The target is a UspA domain-containing protein from an Acidobacteriota bacterium.

Target sequence: MVSLYLRQKRLLHRRDPVLHDRMIQPQNEEEGMAQQMRKPKRILVGLKTLENAVELTTLASRLGSRGASLILVHVIELPDNTALDAEVPDLEAAAQKILRAGESVARRSHLKARTLVLRAHSASYALLDELKEKKSDLAVLGYHHGRTLGEIVFGTTAKHVAEHSPCYVVFGIPPRK

Starting minibinder sequence: MTKDELYKLVMKFAVERDTDVIFSPKGKAVLADGENAYVIKPSGEIEKIPMSEEVKKLSPSELVSYLINRYLQ

Structure prediction before any mutation:
């Protein structure tokens, strides 16, 4: 759960680029925040692997407002030459295992959660369509470790969603060791 | 800079600070490390903004809403 703390990491490892200081008036800013911006209420969580299902759903649960609902989505991405209604029982079983792990986290957090398995030739387009269809106000996605220690690799799916999403996207970044 | 280059810059910056990152539909990003907010512009320029003690006390959901409303609108 080490990637879940937006405000708890204070590790500065190099000089930052050009920066501007800006003072925020605390009391008026807090009141204005509560009145001007709704906390996230409809959160889509993209779950690709069992390994990250718990971590990402935990992050989404902490970001949601009281009474927020989660939609936990896994996309079975099929090759262009495979019909979307093909029988893929191993992939369906894996999808259900991933989604059950996330659902257990949401239950522990006392949030409403629905699960959804999508089949598509492009996971990014499927996720984008789902974000629009559900009128999500936040998406939570993960990263993928590369083959080398400490490397973060985001597949084309995550990048494409970040670039075209109709709502804000949070990427859960694991801490370095 | 290209969108690909910007994405890679933002993600590397976030990993180095061990923090999550918020991307805007408008091509901006923001992250917070407990002391400062960092606003990353589409140009790749990063603005470091000290957070007040009141902002530092926000819950994760309140902080996300604050960052979006203040910096990513």
């Amino acid at each position: 759960m080490v990637s879940l703390y937006l405000r708890q990491k204070r590790l500065l490892h190099r000089r930052d680029p050009v920066l501007h200081d800006r003072m925020i008036q605390p009391q008026n800013e807090e009141e204005g925040m509560a009145q001007q911006m709704r906390k996230p209420k409809r959160i889509l969580v993209g779950l690709k692997t069992l390994e990250n299902a718990v971590e990402l759903t935990t992050l989404a649960s902490r970001l949601g407002s009281r009474g927020a609902s989660l939609i936990l989505v896994h996309v079975i991405e099929l090759p262009d030459n495979t019909a979307l209604d093909a029988e893929v029982p191993d992939l369906e079983a894996a999808a259900q295992k991933i989604l059950r792990a996330g659902e257990s986290v949401a239950r522990r957090s006392h949030l409403k959660a629905r699960t959804l398995v999508l089949r598509a030739h492009s996971a990014s387009y499927a996720l984008l369509d789902e974000l629009k269809e559900k009128k999500s106000d936040l998406a939570v996605l993960g990263y993928h470790h590369g083959r080398t220690l400490g490397e973060i690799v985001f597949g084309t799916t995550a990048k494409h969603v970040a670039e075209h999403s109709p709502c804000y996207v949070v990427f859960g970044i694991p801490p370095r060791k | 800079m290209t969108k690909d280059e910007l994405y890679k810059l933002v993600m590397k910056f976030a990993v180095e600070r061990d923090t999550d990152v918020i991307f805007s539909p408008k091509g901006k990003a923001v992250l917070a490390d407990g002391e400062n907010a960092y606003v990353i512009k589409p140009s790749g320029e990063i603005e470091k903004i000290p957070m007040s003690e009141e902002v530092k006390k926000l819950s994760p959901s309140e902080l996300v809403s604050y960052l979006i409303n203040r910096y990513l609108q």

All structures, and all verdicts on whether a change helps, harms or preserves binding, are computed rather than measured.

What happens when the starting binder, the initial reference, is mutated from tyrosine 7 to phenylalanine and proline 25 to tryptophan?

Result: Predicted binding is stronger, and this mutant becomes the reference. In the first helix, Phe7 keeps tyrosine's contacts with target Phe154, Lys159, Ala162 and Phe171 and adds Ala158. Shedding the hydroxyl may suit this largely nonpolar patch. In a loop, Trp25 still touches target Cys167 and Tyr168 but loses Pro166. The binder also shifts, and neither mutation can be credited from this mutant alone.

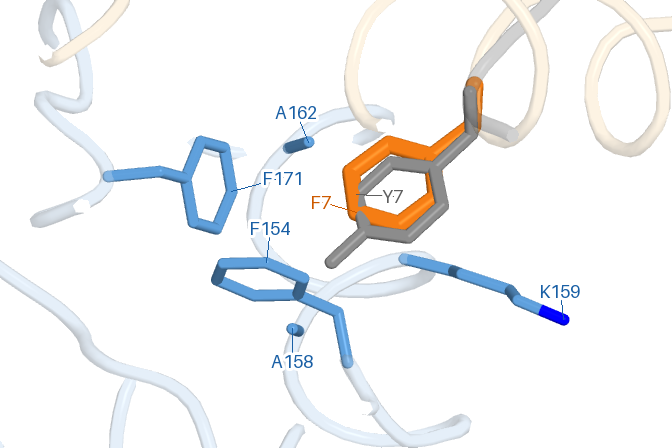
Tyrosine 7 to phenylalanine beside target Phe154, Ala158, Lys159, Ala162 and Phe171, with the old side chain gray, the new one orange and target residues blue. Each close-up shows one of several predicted models, with close polar atoms joined by dashes; some don't hold up in repeat predictions, and the text doesn't count them.

What comes of changing phenylalanine 23 to leucine and serine 61 to alanine?

Result: The pair is predicted to weaken binding severely and is discarded. No reliable bound structure emerges. In the reference, Phe23 lies in the first strand, resting on target Ala162 and Phe171, while Ser61 in the third helix touches target Leu63. Losing the aromatic ring is a plausible cause, but the effects cannot be separated.

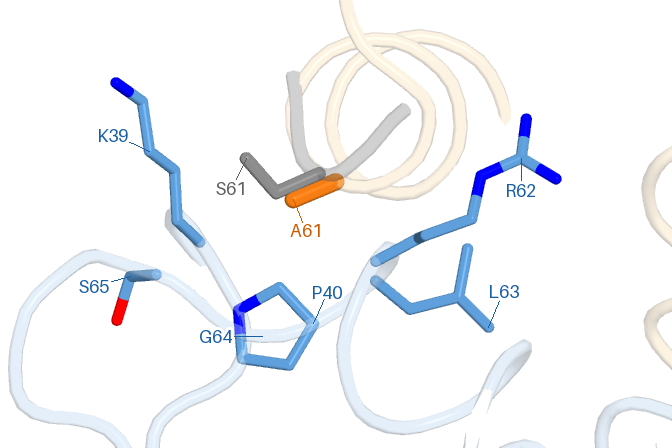
Serine 61 to alanine, overlaid on the earlier pose, near target Lys39, Pro40, Arg62 and Leu63.

How does the binder respond to proline 60 to valine with glutamate 62 to aspartate?

Result: These third-helix mutations are predicted to be strongly deleterious, so the reference stays. Pro60 lies against target Arg62, whereas Val60 meets target Arg10 in a shifted pose. Asp62 keeps the salt bridge to target Lys39 but lacks glutamate's packing against it. Binder Val15 also loses a hydrogen bond involving the backbone, to target Arg176.

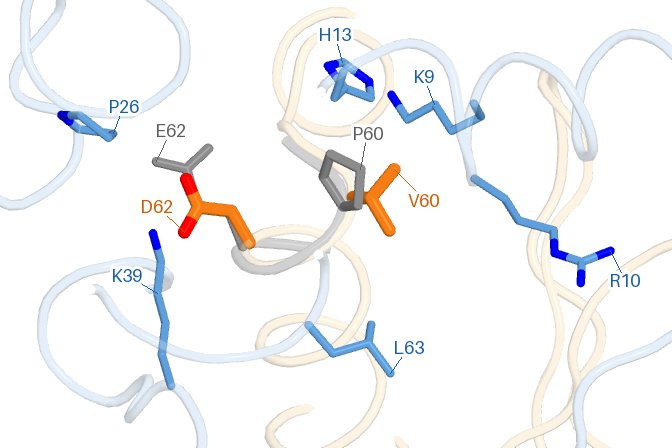
Proline 60 to valine and glutamate 62 to aspartate, with the old binder overlaid on the new pose, near target Arg10, Lys39 and Leu63.

What is the effect of aspartate 20 to isoleucine?

Result: The mutation is predicted to destabilize the complex greatly and is dropped. Just before the first strand, Asp20 touches target Leu59 and Gly172 and hydrogen-bonds to the backbone of target Ile173. Isoleucine's side chain cannot form that bond, and it settles against target Leu63 and Val170 as the binder moves. Binder Val21 also stops packing against target Phe171. The polar link probably helps position the strand.

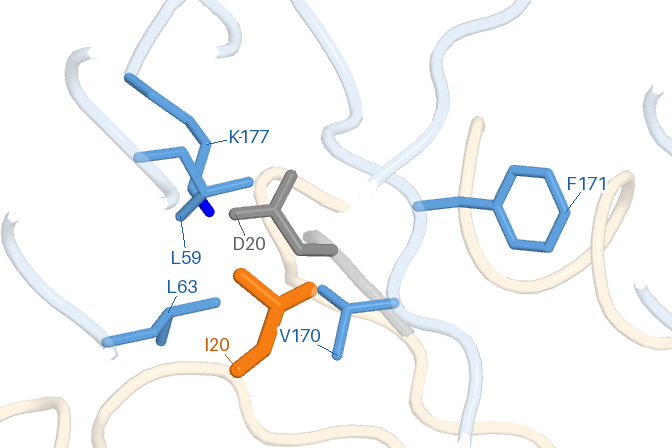
Aspartate 20 to isoleucine, with the old binder overlaid on the new pose, near target Leu59, Leu63, Val170 and Phe171.

And isoleucine 22 to proline?

Result: Predicted binding is far weaker, with no dependable placement of the binder, and the reference is kept. Ile22 contacts target Val170 and sits between binder Val21 and Phe23, which form backbone hydrogen bonds with target Phe171 and Val169. Proline lacks an amide hydrogen and restricts the backbone, so it likely disrupts this strand pairing.

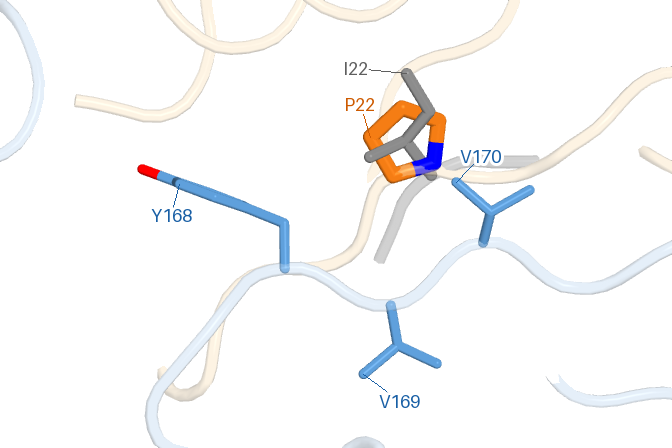
Isoleucine 22 to proline, overlaid on the earlier pose, beside target Tyr168, Val169 and Val170.

What does changing tryptophan 25 back to proline do?

Result: The reversion is predicted to improve binding and is carried forward. Pro25 regains target Pro166 while keeping Cys167 and Tyr168, and in the adjusted pose binder Asp4 packs against target Lys159. The compact ring seems to fit this loop better. The new reference differs from the start only by Phe7, which therefore accounts for the earlier gain.

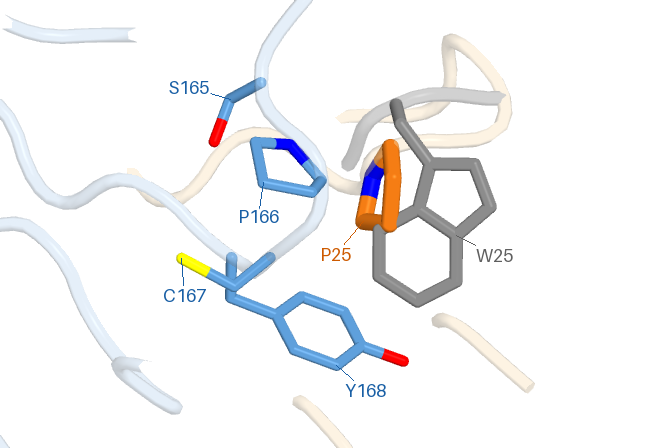
Tryptophan 25 to proline, with the old binder overlaid on the new pose, beside target Ser165, Pro166, Cys167 and Tyr168.

How does a mutant with phenylalanine 7 to valine and methionine 11 to serine fare?

Result: It is predicted to impair binding and is set aside. Val7 keeps target Lys159 and Ala162 but no longer reaches Phe154, Ala158 or Phe171. A helical turn away, Met11 spans target Tyr143, Phe154 and Phe171, while Ser11 touches only Phe154. The smaller side chains probably leave this aromatic surface poorly covered.

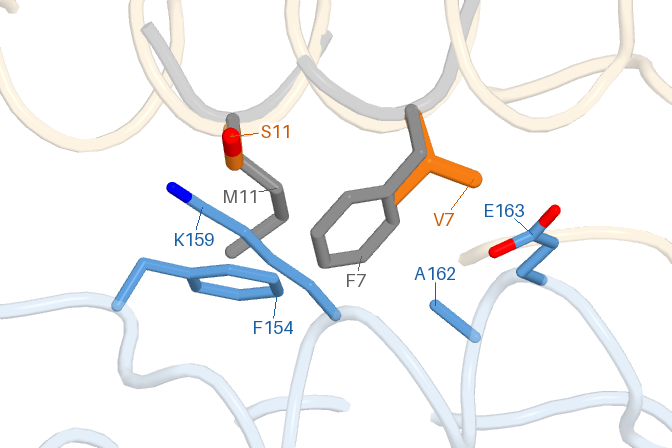
Phenylalanine 7 to valine and methionine 11 to serine, with the old binder overlaid on the new pose, near target Phe154, Lys159, Ala162 and Glu163.

What follows from valine 55 to asparagine?

Result: The change is predicted to be neutral and is not adopted. In the second helix, neither residue makes lasting contact with the target, which may explain the tolerance. The pose does move: binder Phe7 loses target Phe171, while binder Ser61 gains target Arg62.

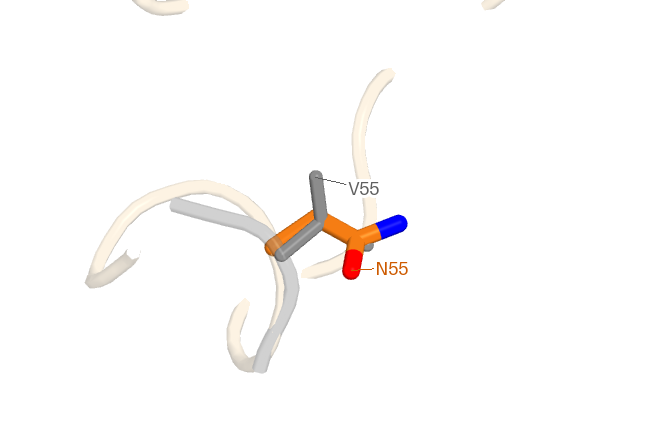
Valine 55 to asparagine, with the old binder overlaid on the new pose and no target residue close enough to draw.

What about phenylalanine 7 to leucine with tyrosine 66 to tryptophan?

Result: Predicted binding is weaker, and the reference is unchanged. Leu7 retains target Phe154 and Ala162 but gives up Ala158, Lys159 and Phe171. In the third helix, Trp66 reaches target Met33, whereas Tyr66 has no consistent partner. As with valine, a smaller residue at position 7 may underfill the patch, although neither substitution is tested alone.

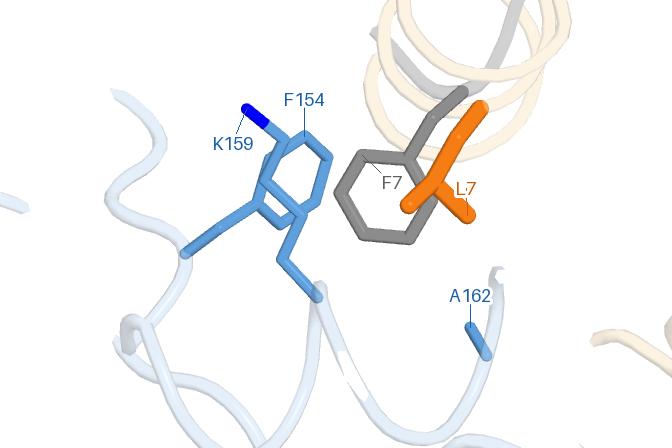
Phenylalanine 7 to leucine, with the old binder overlaid on the new pose, near target Phe154, Lys159 and Ala162.

How do methionine 11 to isoleucine and valine 15 to lysine affect the complex?

Result: Predicted binding is about the same, and neither mutation is kept. Ile11 preserves contact with target Phe154 and Phe171 but loses Tyr143. Further along the helix, Val15 touches target Tyr143 and Phe154, whereas Lys15 lies against target Ile152 and hydrogen-bonds to its backbone. Binder Asp18 gains a hydrogen bond to the backbone of target Arg176. Gains and losses may cancel.

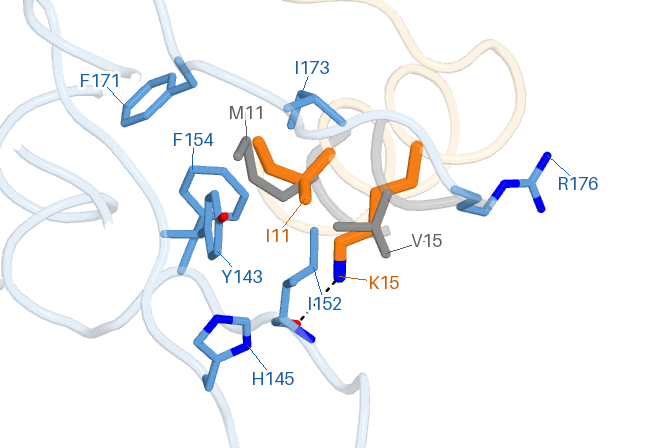
Methionine 11 to isoleucine and valine 15 to lysine, near target Tyr143, Ile152, Phe154 and Phe171.

What happens with valine 64 to methionine and serine 65 to valine?

Result: Together they are predicted to strengthen binding, making this mutant the reference. In the third helix, Val64 touches only target Leu63, while the longer Met64 also reaches Pro40 and Leu138. Val65 trades serine's hydrogen bond to the backbone of target Arg38 for packing against target Met37 and Lys39. Binder Asn69 also gains a hydrogen bond to that methionine's backbone. Fuller nonpolar packing is the likely benefit, though each mutation's share is unknown.

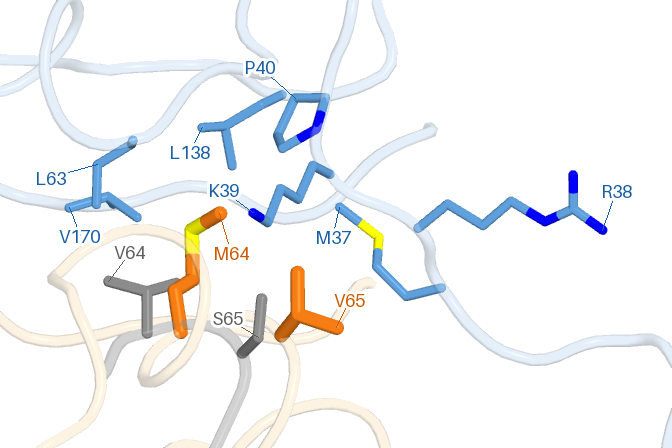
Valine 64 to methionine and serine 65 to valine, near target Met37, Arg38, Lys39, Pro40, Leu63 and Leu138.

What is the outcome of phenylalanine 7 to glutamate plus proline 60 to tryptophan?

Result: The combination is predicted to be highly deleterious and is rejected. The model finds no trustworthy way to seat the binder. Glu7 would put a charge where the ring meets target Phe154 and Phe171, and Trp60 would add bulk where proline meets target Arg62. Either could be responsible.

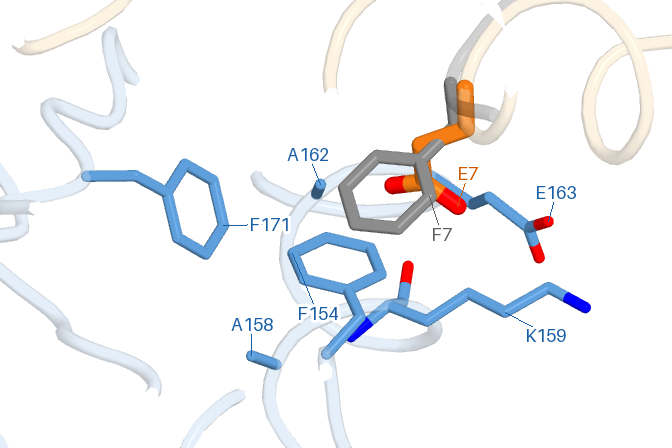
Phenylalanine 7 to glutamate, near target Phe154, Ala158, Lys159, Ala162, Glu163 and Phe171.

What does glutamate 62 to serine do?

Result: It is predicted to leave binding essentially unchanged, so the reference stands. Glu62 only grazes target Lys39 in this reference. Ser62 hydrogen-bonds to that lysine, as does binder Ser61, while binder Lys12 loses target Ile152. A negative charge here appears dispensable.

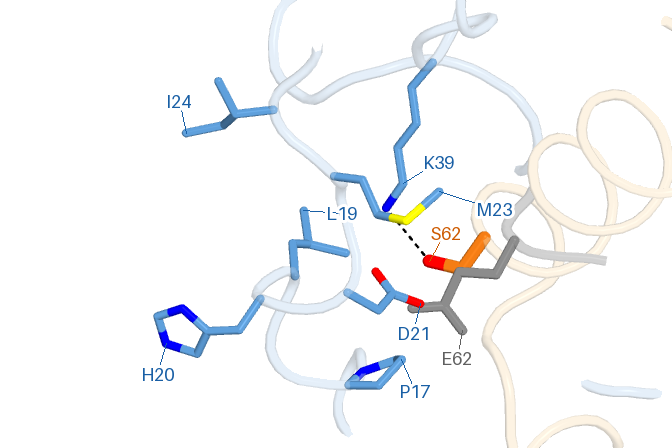
Glutamate 62 to serine, with target Lys39, Leu19, His20 and Asp21 among the residues drawn.

How does phenylalanine 23 to tyrosine fare alongside leucine 58 to glutamate?

Result: The pair is predicted to be neutral and is not retained. Tyr23 preserves both the packing on target Ala162 and Phe171 and the backbone hydrogen bond with target Val169, suggesting room for a hydroxyl. Loop position 58 stays clear of the target with either residue. Binder Asp18 and Glu62 gain salt bridges to target Arg176 and Lys39, but packing along the binder's strand thins.

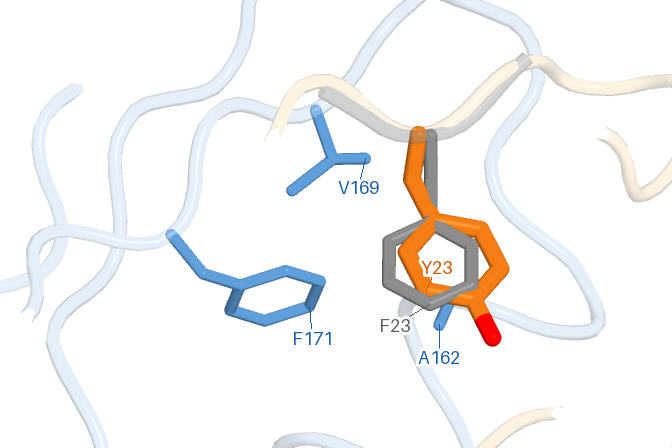
Phenylalanine 23 to tyrosine, beside target Ala162, Val169 and Phe171.

And phenylalanine 23 to tyrosine alongside proline 60 to aspartate?

Result: Predicted binding again changes little, and the reference remains. Tyr23 keeps phenylalanine's contacts. Asp60 replaces proline's packing with a salt bridge to target Arg62, while binder Ser61 loses its backbone hydrogen bond to that arginine as the pose shifts. Proline is thus apparently not essential at position 60.

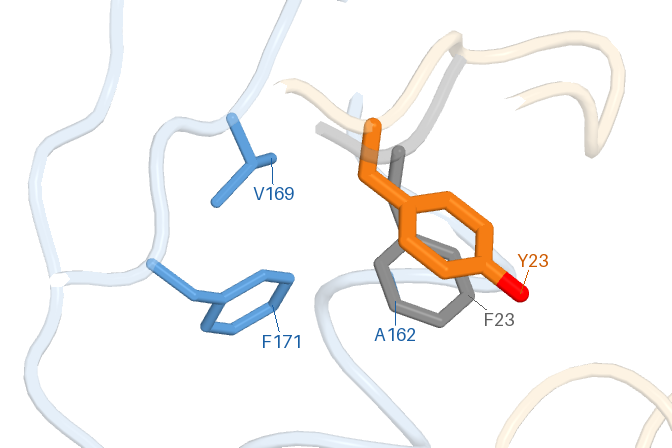
Phenylalanine 23 to tyrosine in this mutant, with target Ala162, Val169 and Phe171.

The best design overall carries tyrosine 7 to phenylalanine, valine 64 to methionine and serine 65 to valine. Its interface is modelled with confidence, and its predicted binding is much stronger than the starting binder's.

Final sequence: MTKDELFKLVMKFAVERDTDVIFSPKGKAVLADGENAYVIKPSGEIEKIPMSEEVKKLSPSELMVYLINRYLQ

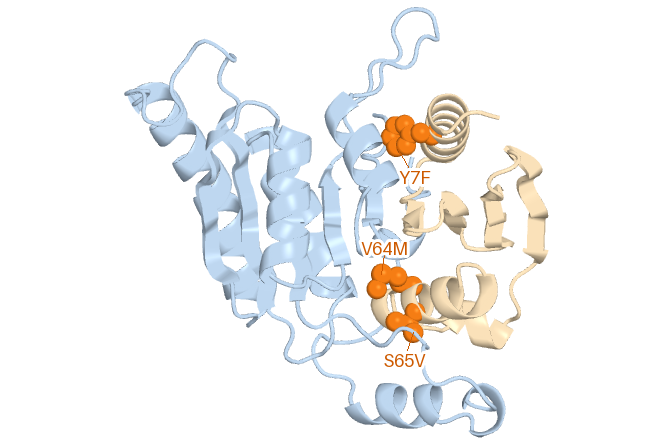
The final complex, with the target pale blue, the binder pale orange and side chains that differ from the start as orange spheres.

What does this target want from a binder?

The predictions favor a strand at binder positions 21 to 23 paired with target Val169 to Phe171, with aspartate at 20 bonding to the target backbone, phenylalanine or tyrosine at 23, and proline over tryptophan at 25. In the first helix, they favor phenylalanine at 7 and a sizeable nonpolar residue at 11 to cover target Phe154 and Phe171. In the third helix, they favor Met64 and Val65 together, against target Leu63, Leu138 and the stretch from Met37 to Pro40. Binder positions 55, 58 and 62 appear more forgiving, though added salt bridges bring no clear gain.

The predictions argue most directly against isoleucine at 20 and proline at 22. Smaller or charged residues at 7, serine at 11, leucine at 23, and valine or tryptophan at 60 also look risky, but that evidence comes only from paired mutations.